Engineer: The target is an NHL repeat-containing protein from Rotaria.

Target sequence: MPGTSNVVVVAGGNEQGDRSDQLNAVSSVVVDKNGTMFICDYQNRRVQQWFKDDNQGQTIISDINCFGLAMDNEGSLYISDLDRYRVIKWPSGQTVAGKNGQGTALNQLESPWHIFVDQNQTVFVADILSGRVVKWPLGAKEGTLVAGGSEDPMDQVQSPSSVFVDKMGTVYILEYGDRGVIRWFKGIGNGSIIIGGLVDGMEVAHYDLALDRHGNLYVADGGGDRIQMFAIDKSSCSTCGFYK

Starting minibinder: MRRRYSPTFTAKVDSVKKRFSFVGMFENDEEVEEFLSSLENEEVREIVREFLERAEEEAEEAFEGAEFYISGIQGNYDPDEKELKVNVAVRRVR

Structure prediction before any mutation:
């Protein structure tokens, strides 16, 4: 990733805590087209909305064991919920993945970590404790296995923490514990490791990352009481970096 | 041959008044012990230790004596039910 030496704290940074200007162990962040952040404030068991340049956020969902966030092209927010073993859509509250409680069946999720939503509103879920990535098309009653989830010892997917899908339908899977990124081409029965180790330019507890349309990288740090923004191109950003 | 085992355990916890949750992923026993040390409430820590031990005992049978390690944990406490629910993930070593 093209880097820059500048860092701006854009949310939190007022010590760890549960006040409206504080965060506690953030697990995920997404940014809409206006620069509004939606933050899974994991240890505070809430989802915060934080408008650009504001010095505090507001709680849009309380009493949720959230982990991953994603946003579709219509601006709807998707949230994984570890307490209820599902992914929901906000503001409707509709369950869009995980429709039969905890477990490893295709209509279940065991531990939904990070998620991705594609242009067709298909939800991809990194179901980390089951060692699988599944996808849930819009309206589906059960998911379809994308990668992992087998008893095959040669399976490359073991502990998927995050998933990203590009415009061509290629699936990228981040493995926990710096095992790297696995690329899974659409229609191919296996993946290939393309990055062995940490994603370049990040010092992370491996929770998640997000990109905006301008190429700015937002990182939820696992020690995290803050959100940090990284600019990819010096000509497009005056600030980026790491801050704890 | 089975490669994964992920039991769920439940216990009553009386000493905690607020809802909490935790997750952990592990590559070795040292990381498991570091996770246990991070649990501040002594009752919760001892219950989780017991669940990890039970998970290992059950994994011995599930993997038919093959070598394994604890690869992850997820727990949730419900203060209304005073109930801690813990899922332990265990993997067979290749």
């Amino acid at each position: 990733m093209p880097g820059t030496s500048n860092v701006v704290v854009v949310a939190g940074g007022n010590e760890q805590g549960d006040r409206s200007d504080q965060l506690n162990a953030v697990s995920s962040v997404v940014v809409d087209k206006n620069g509004t952040m939606f933050i899974c404030d994991y240890q505070n068991r809430r989802v915060q909305q934080w408008f650009k340049d504001d010095n505090q956020g507001q709680t849009i969902i309380s009493d949720i064991n959230c982990f991953g966030l994603a946003m579709d092209n219509e601006g709807s927010l998707y949230i994984s919920d570890l307490d209820r073993y599902r992914v929901i859509k906000w503001p409707s509250g509709q369950t869009v993945a995980g429709k039969n409680g905890q477990g490893t069946a295709l209509n279940q999720l065991e531990s939904p970590w990070h998620i991705f939503v594609d242009q067709n509103q298909t939800v991809f879920v990194a179901d980390i404790l089951s060692g699988r990535v599944v996808k849930w098309p819009l309206g589906a009653k059960e998911g379809t296995l994308v990668a992992g989830g087998s008893e095959d010892p040669m399976d490359q997917v073991q502990s998927p923490s995050s998933v990203f899908v590009d415009k061509m339908g290629t699936v990228y899977i981040l493995e926990y514990g710096d095992r790297g990124v696995i690329r899974w081409f659409k229609g191919i029965g296996n993946g290939s490791i393309i990055i062995g180790g940490l994603v370049d330019g990040m010092e992370v507890a491996h929770y998640d990352l997000a990109l905006d349309r301008h190429g700015n990288l937002y990182v939820a740090d696992g020690g995290g009481d803050r959100i940090q923004m990284f600019a990819i191109d010096k000509s497009s950003c005056s600030t980026c970096g790491f801050y704890k | 041959m089975r490669r994964r085992y992920s039991p769920t355990f439940t216990a009553k916890v009386d000493s905690v008044k607020k809802r909490f949750s935790f997750v952990g992923m592990f590559e070795n026993d040292e990381e498991v012990e570091e996770f246990l040390s991070s649990l501040e409430n002594e009752e919760v820590r001892e219950i989780v230790r017991e669940f990890l031990e039970r998970a290992e005992e059950e994994a011995e049978e599930a993997f038919e004596g093959a070598e394994f390690y604890i690869s992850g944990i997820q727990g949730n406490y419900d203060p209304d039910e005073k109930e801690l629910k813990v899922n332990v993930a265990v993997r067979r070593v290749r």

All structures and binding outcomes here are predictions, with no experimental measurements behind them.

Would the binder mutant carrying p.Arg4Lys and p.Met25Ile bind more weakly than the starting design, or more strongly?

Analyst: Probably neither; they are predicted to be roughly equal, so the start remains the running best. In strand 1, Lys4 trades arginine's hydrogen bonds with target Gln158 for one to the Gly131 backbone. In strand 2, Ile25 keeps methionine's hydrophobic contacts with target Trp113, Ile128 and Tyr176, but loses Leu129.

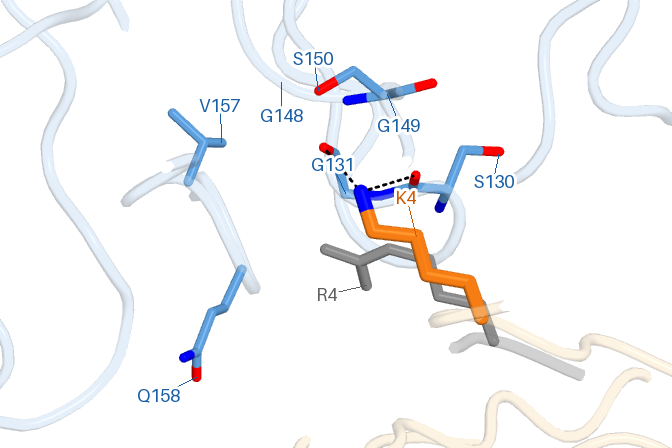
Binder p.Arg4Lys near target Gly131 and Gln158, with the old side chain gray, the new one orange and target residues blue. The close-ups each come from a single predicted structure, whose polar contacts are dashed; some don't hold up in repeat predictions, and the text doesn't count them.

Engineer: Briefly: p.Ser37Glu and binding?

Analyst: No appreciable effect is predicted, and it is not kept. Neither side chain at this helix 1 position makes lasting contact with the target.

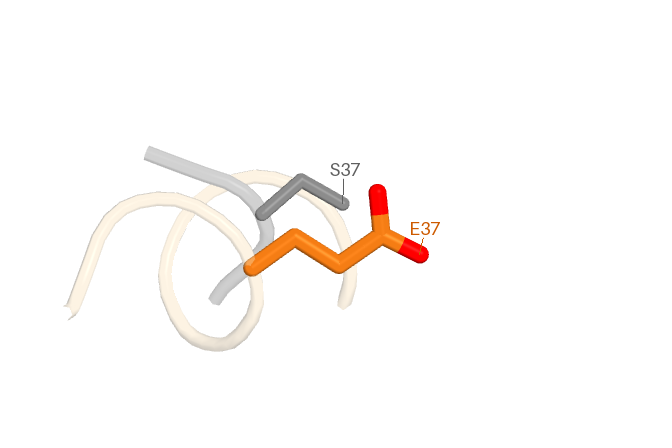
Binder p.Ser37Glu, with no target residue close enough to draw.

Engineer: True or false: compared with the running best, p.Gly72Ser changes binding very little.

Analyst: False; predicted binding deteriorates sharply. Gly72, in strand 3, just brushes target Leu129, and the mutant cannot be placed reliably on the target. There may be no room for a side chain, though that is only an inference.

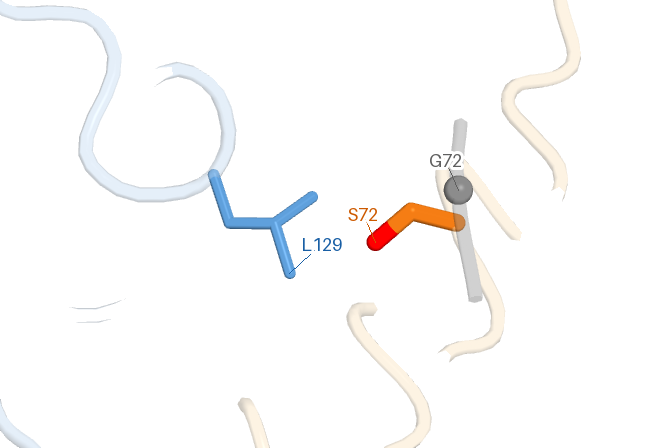
Binder p.Gly72Ser beside target Leu129.

Engineer: Would p.Pro7Val with p.Asn87His make binding weaker or stronger?

Analyst: Stronger, the predictions say, and this becomes the running best. In strand 4, His87 keeps asparagine's hydrogen bond to target Glu110 and also rests against Gln102 and Glu110. Position 7 has no steady contact either way, but neighbouring Ser6 gains a hydrogen bond to target Glu110. Binder Arg4 also switches backbone partners, from target Gln158 to Ser150. Either substitution could be responsible.

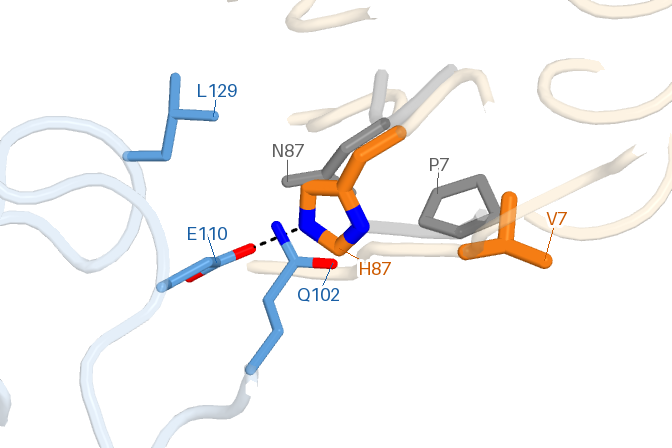
Binder p.Asn87His and p.Pro7Val with target Gln102, Glu110 and Leu129.

Engineer: In short, what do p.Ser21Ile and p.Gln74Met do to binding?

Analyst: They are predicted to impair it greatly. Ser21, in strand 2, hydrogen-bonds to target Arg45, Asn65 and Asp83, and binder Gln74, in strand 3, to target Ser111 and the Leu82 backbone. The replacements offer only nonpolar contact, probably a poor exchange among these polar groups. Binder Arg19 also loses its salt bridge to target Asp63.

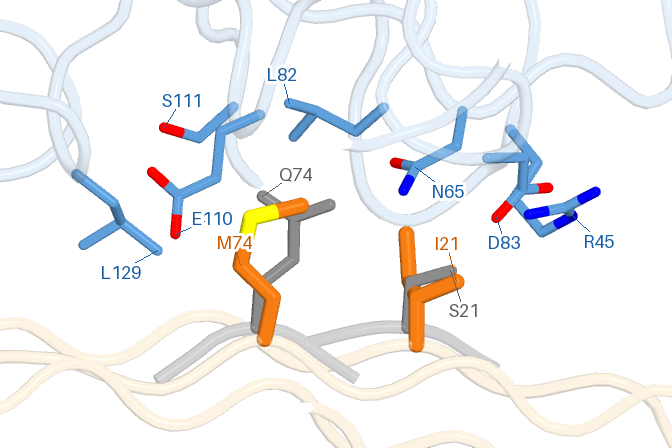
Binder p.Gln74Met and p.Ser21Ile with target Arg45, Asn65, Leu82, Asp83 and Ser111.

Engineer: True or false: p.Thr8Leu makes little difference.

Analyst: False; modelled binding falls steeply. Both strand 1 residues only graze target Gln102, so local contacts don't explain it. Elsewhere, binder Ser21 and Arg91 lose hydrogen bonds to target Arg45 and Ser159, respectively.

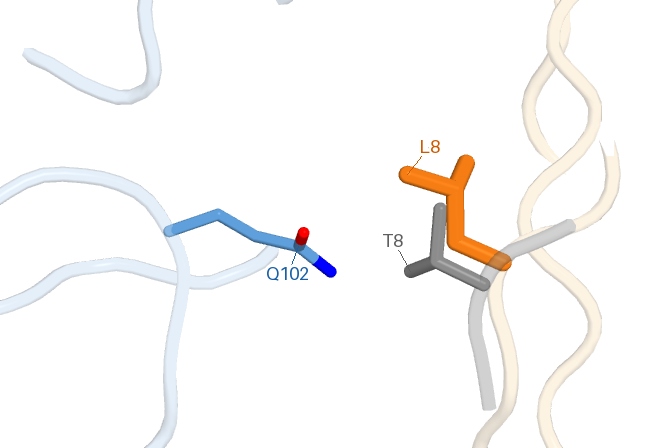
Binder p.Thr8Leu beside target Gln102.

Engineer: Would the p.Arg4Ala mutant bind more weakly than the running best, or more strongly?

Analyst: More weakly, by prediction. Arg4 lies against target Ser130 and hydrogen-bonds to the Ser150 backbone. Alanine makes no steady contact, presumably lacking the reach and the hydrogen-bond donors.

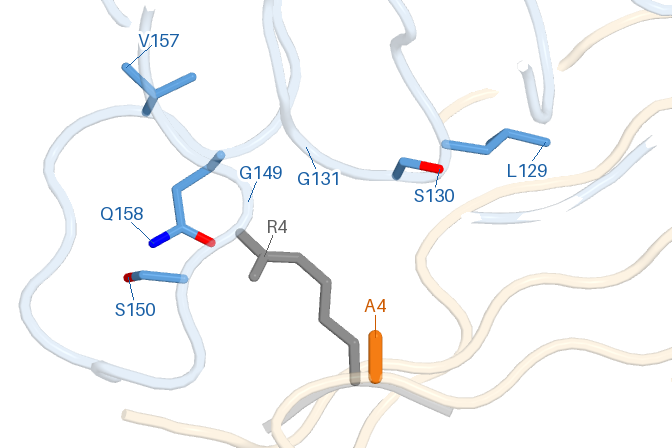
Binder p.Arg4Ala near target Ser130 and Ser150.

Engineer: Briefly: p.Val23Phe plus p.His87Asn, and binding?

Analyst: A large impairment is predicted. In strand 2, Phe23 extends valine's contact with target Trp113 to Ile128 and Leu129, but binder Ser21 loses hydrogen bonds to target Arg45 and Asn65. Binder Asn87 bonds to target Gln102 and Glu110 without histidine's close packing. The bulky phenyl ring may disturb the fit, but the two effects cannot be separated.

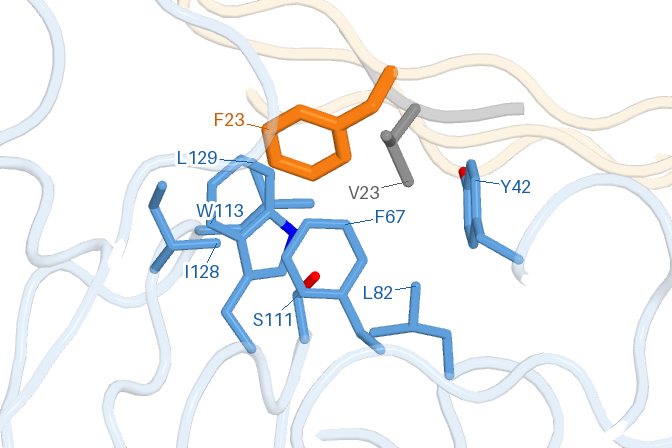
Binder p.Val23Phe near target Trp113, Ile128 and Leu129.

Engineer: True or false: p.Val23Asn leaves binding much as it is.

Analyst: False; predicted binding improves, making this the running best. Asn23 exchanges valine's contact with target Trp113 for a hydrogen bond to Tyr42. A small amide seems to suit that tyrosine, even though binder Ser21 loses its hydrogen bond to target Asn65.

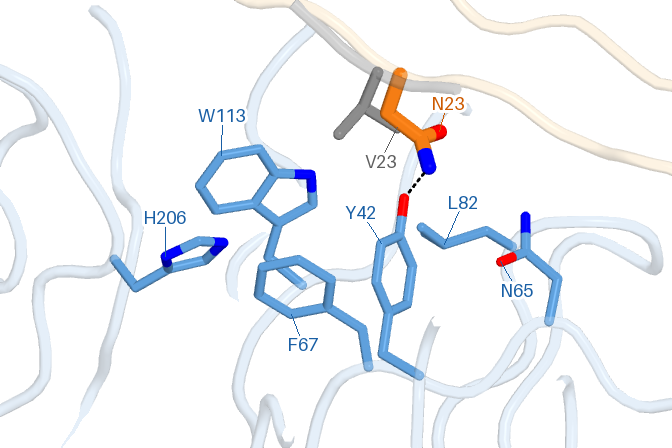
Binder p.Val23Asn near target Tyr42, Asn65 and Trp113.

Engineer: Would p.Arg2Leu weaken binding or strengthen it?

Analyst: Probably neither; computed binding is about equal, so Arg2 stays. Either residue in this binder loop only skims target Glu151.

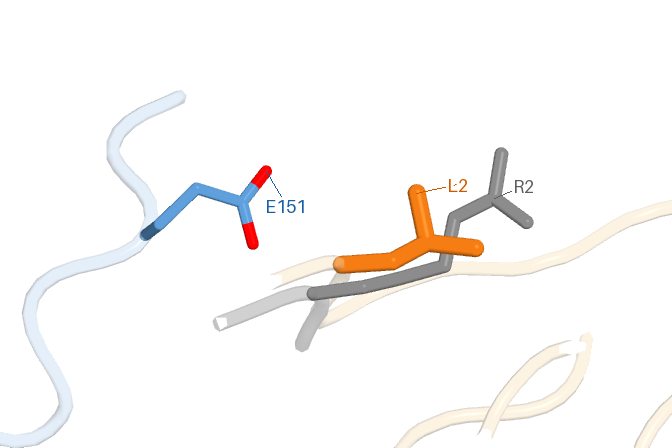
Binder p.Arg2Leu beside target Glu151.

Engineer: In brief, how do p.Ala89Glu and p.Arg91Ala affect binding?

Analyst: They impair it severely in the predictions, leaving no trustworthy bound arrangement. In strand 4, Ala89 sits against target Leu129, while binder Arg91 hydrogen-bonds to target Ser159 and the Gln158 backbone. Putting a charge beside leucine could be costly, as could removing arginine's bonds.

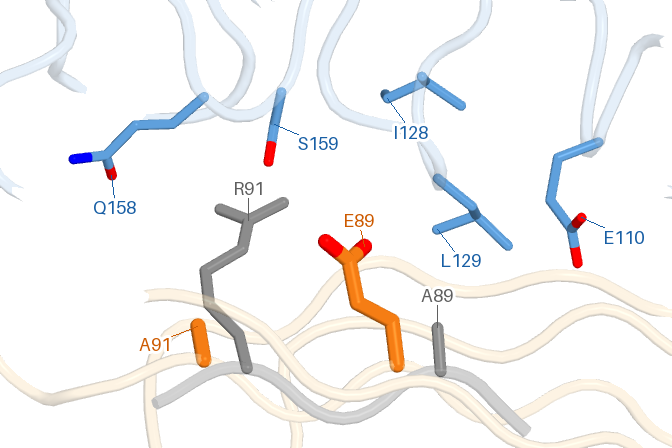
Binder p.Arg91Ala and p.Ala89Glu with target Leu129, Gln158 and Ser159.

Engineer: True or false: p.Ser21Gly with p.His87Phe changes binding very little.

Analyst: False; it is expected to deteriorate greatly. Gly21 gives up serine's hydrogen bonds to target Arg45 and Asp83. Binder Phe87 contacts target Glu110 and Leu129, but its ring cannot replace histidine's hydrogen bond to Glu110, and binder Ser6 loses that partner too. Either site could account for the drop.

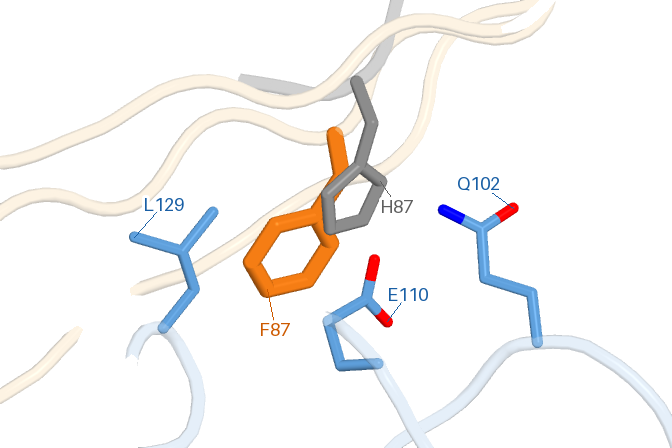
Binder p.His87Phe near target Gln102, Glu110 and Leu129.

Engineer: Would a mutant with p.Arg4Tyr and p.Lys85Ile bind more weakly or more strongly?

Analyst: More weakly, as modelled. Tyr4 replaces arginine's hydrogen bond to the target Ser130 backbone with bonds to Glu110 and the Leu129 backbone. In strand 4, Ile85 loses lysine's faint contact with target Tyr85. Tyrosine touches more of the target, but binder Ser21 loses its bond to target Asp83, and binder Met25 leaves target Trp113, which may outweigh that.

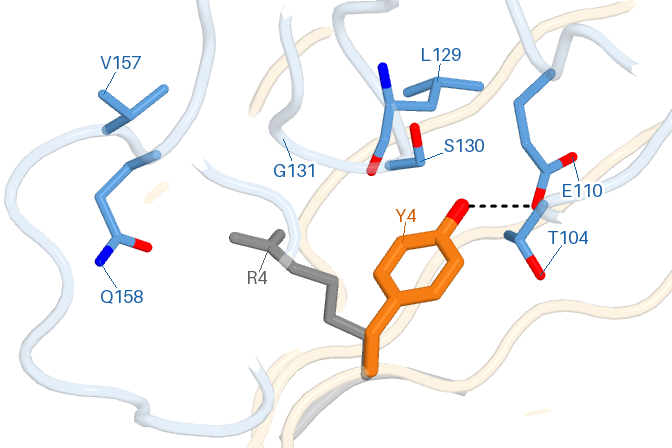
Binder p.Arg4Tyr near target Thr104, Glu110, Leu129 and Ser130.

Engineer: Briefly: p.Ser21Tyr and binding?

Analyst: Predicted binding suffers badly. Tyr21 hydrogen-bonds to the backbone of target Tyr42 and Gln43, abandoning serine's bonds to Arg45 and Asp83. Binder Gln74 and Asn76 also lose packing against target Leu82 and Asp83, respectively, suggesting that the large ring unsettles the neighbouring strand.

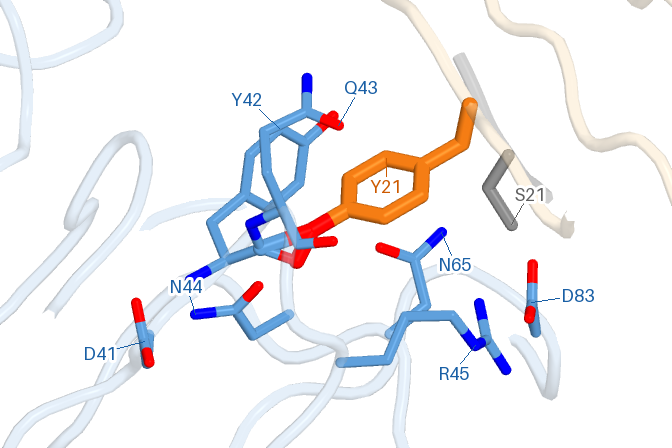
Binder p.Ser21Tyr near target Tyr42, Gln43, Arg45 and Asn65.

Engineer: True or false: p.Gln74Tyr hardly alters binding.

Analyst: False; computed binding deteriorates. Tyr74 keeps the backbone bond to target Leu82 and adds bonds to Asn65 and Asp83, but loses glutamine's bond to Ser111. Binder Ser21 and Asn76 lose packing contacts, so the ring may compete with its neighbours.

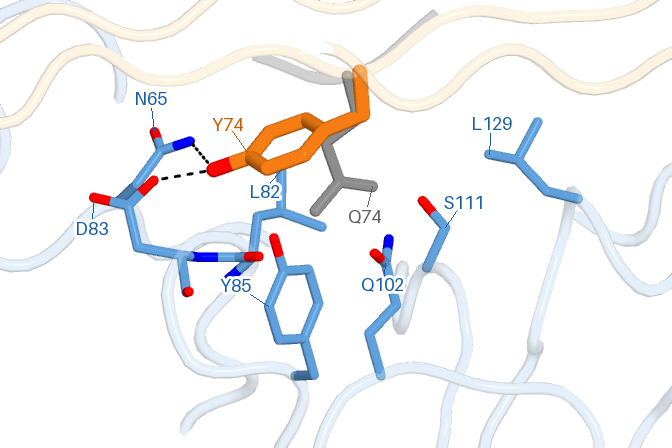
Binder p.Gln74Tyr near target Asn65, Leu82, Asp83 and Ser111.

Engineer: Would p.Arg2His with p.His87Ser give weaker binding or stronger?

Analyst: Weaker is the prediction. His2 gains a hydrogen bond to target Glu151, which arginine only grazes. Binder Ser87 bonds to target Gln102, but loses histidine's packing and its bond to Glu110. That loss plausibly dominates, although neither substitution is isolated.

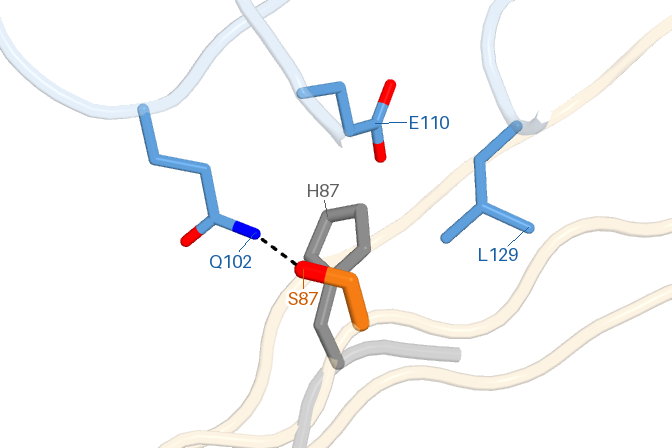
Binder p.His87Ser near target Gln102 and Glu110.

Engineer: In short: p.Arg2Lys and binding?

Analyst: No real effect is expected, and the running best stands. Lysine preserves both the positive charge and the marginal contact with target Glu151.

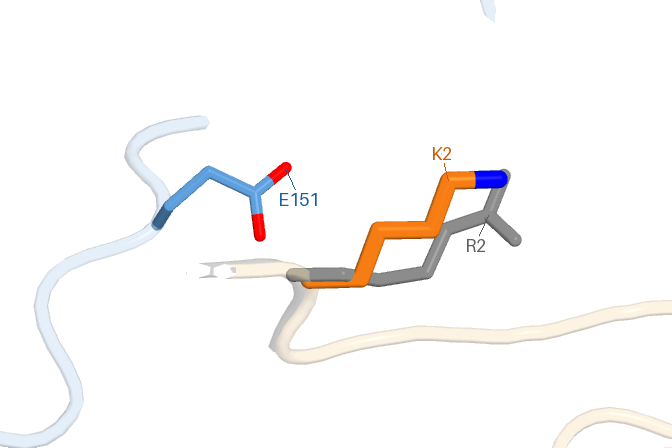
Binder p.Arg2Lys beside target Glu151.

Engineer: True or false: compared with the running best, p.Asn76Lys changes binding very little.

Analyst: False; predicted binding improves, and the substitution is kept. Asn76, in strand 3, simply rests against target Asp83. Lysine retains that contact and adds hydrogen bonds to the Asp83 backbone and target Tyr85. Its reach probably helps, and its positive charge may suit the nearby aspartate.

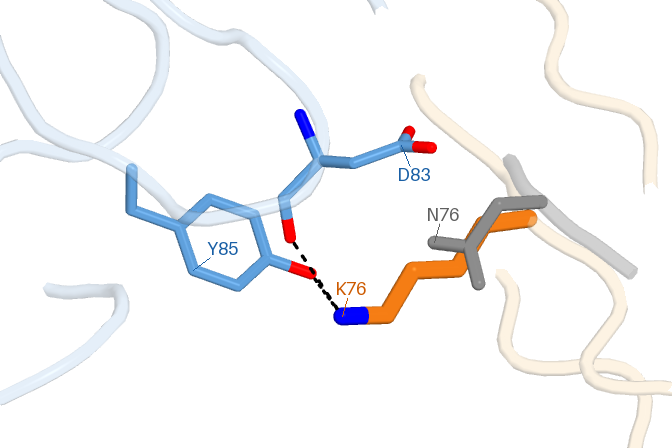
Binder p.Asn76Lys beside target Asp83 and Tyr85.

Engineer: Which design is best overall?

Analyst: The one carrying p.Pro7Val, p.Val23Asn, p.Asn76Lys and p.Asn87His. It is predicted to bind far better than the start, with a confidently modelled interface.

Its sequence: MRRRYSVTFTAKVDSVKKRFSFNGMFENDEEVEEFLSSLENEEVREIVREFLERAEEEAEEAFEGAEFYISGIQGKYDPDEKELKVHVAVRRVR

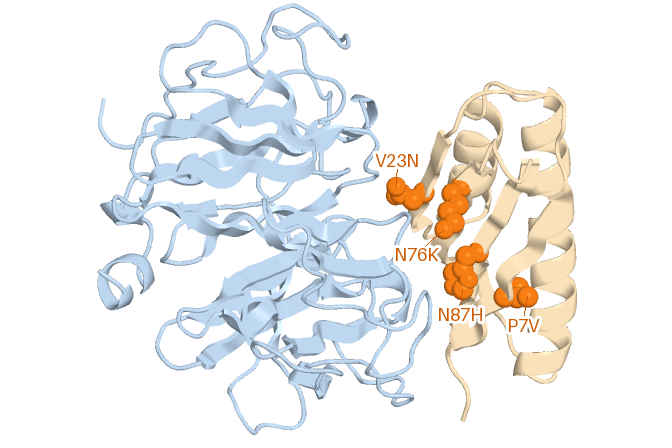
The whole final complex, with the target pale blue, the binder pale orange and side chains that differ from the start as orange spheres.

Engineer: What does this target want from a binder?

Analyst: The predictions favor a face of strands combining a hydrophobic patch with well-placed polar groups. Binder Met25 covers target Trp113, Ile128, Leu129 and Tyr176, with isoleucine apparently tolerated, while the binder's small Ala89 and Gly72 lie by target Leu129.

Around that patch, they favor serine at binder position 21 for target Arg45 and Asp83, asparagine at 23 for Tyr42, glutamine at 74 for Leu82 and Ser111, and lysine at 76 for Asp83 and Tyr85. Histidine at 87, introduced alongside valine at 7, offers target Glu110 both packing and a hydrogen bond. Long, basic side chains at binder positions 4 and 91 reach the target's backbone, and binder Arg19 pairs with target Asp63. Binder positions 2 and 37 appear permissive.

The predictions argue against enlarging binder Gly72, shortening Arg4 to alanine, or placing leucine at 8 or tyrosine at 21 or 74. Paired substitutions also caution against stripping out polar partners or putting a charge at 89. Extra contact at one position often fails to help when its neighbours lose theirs.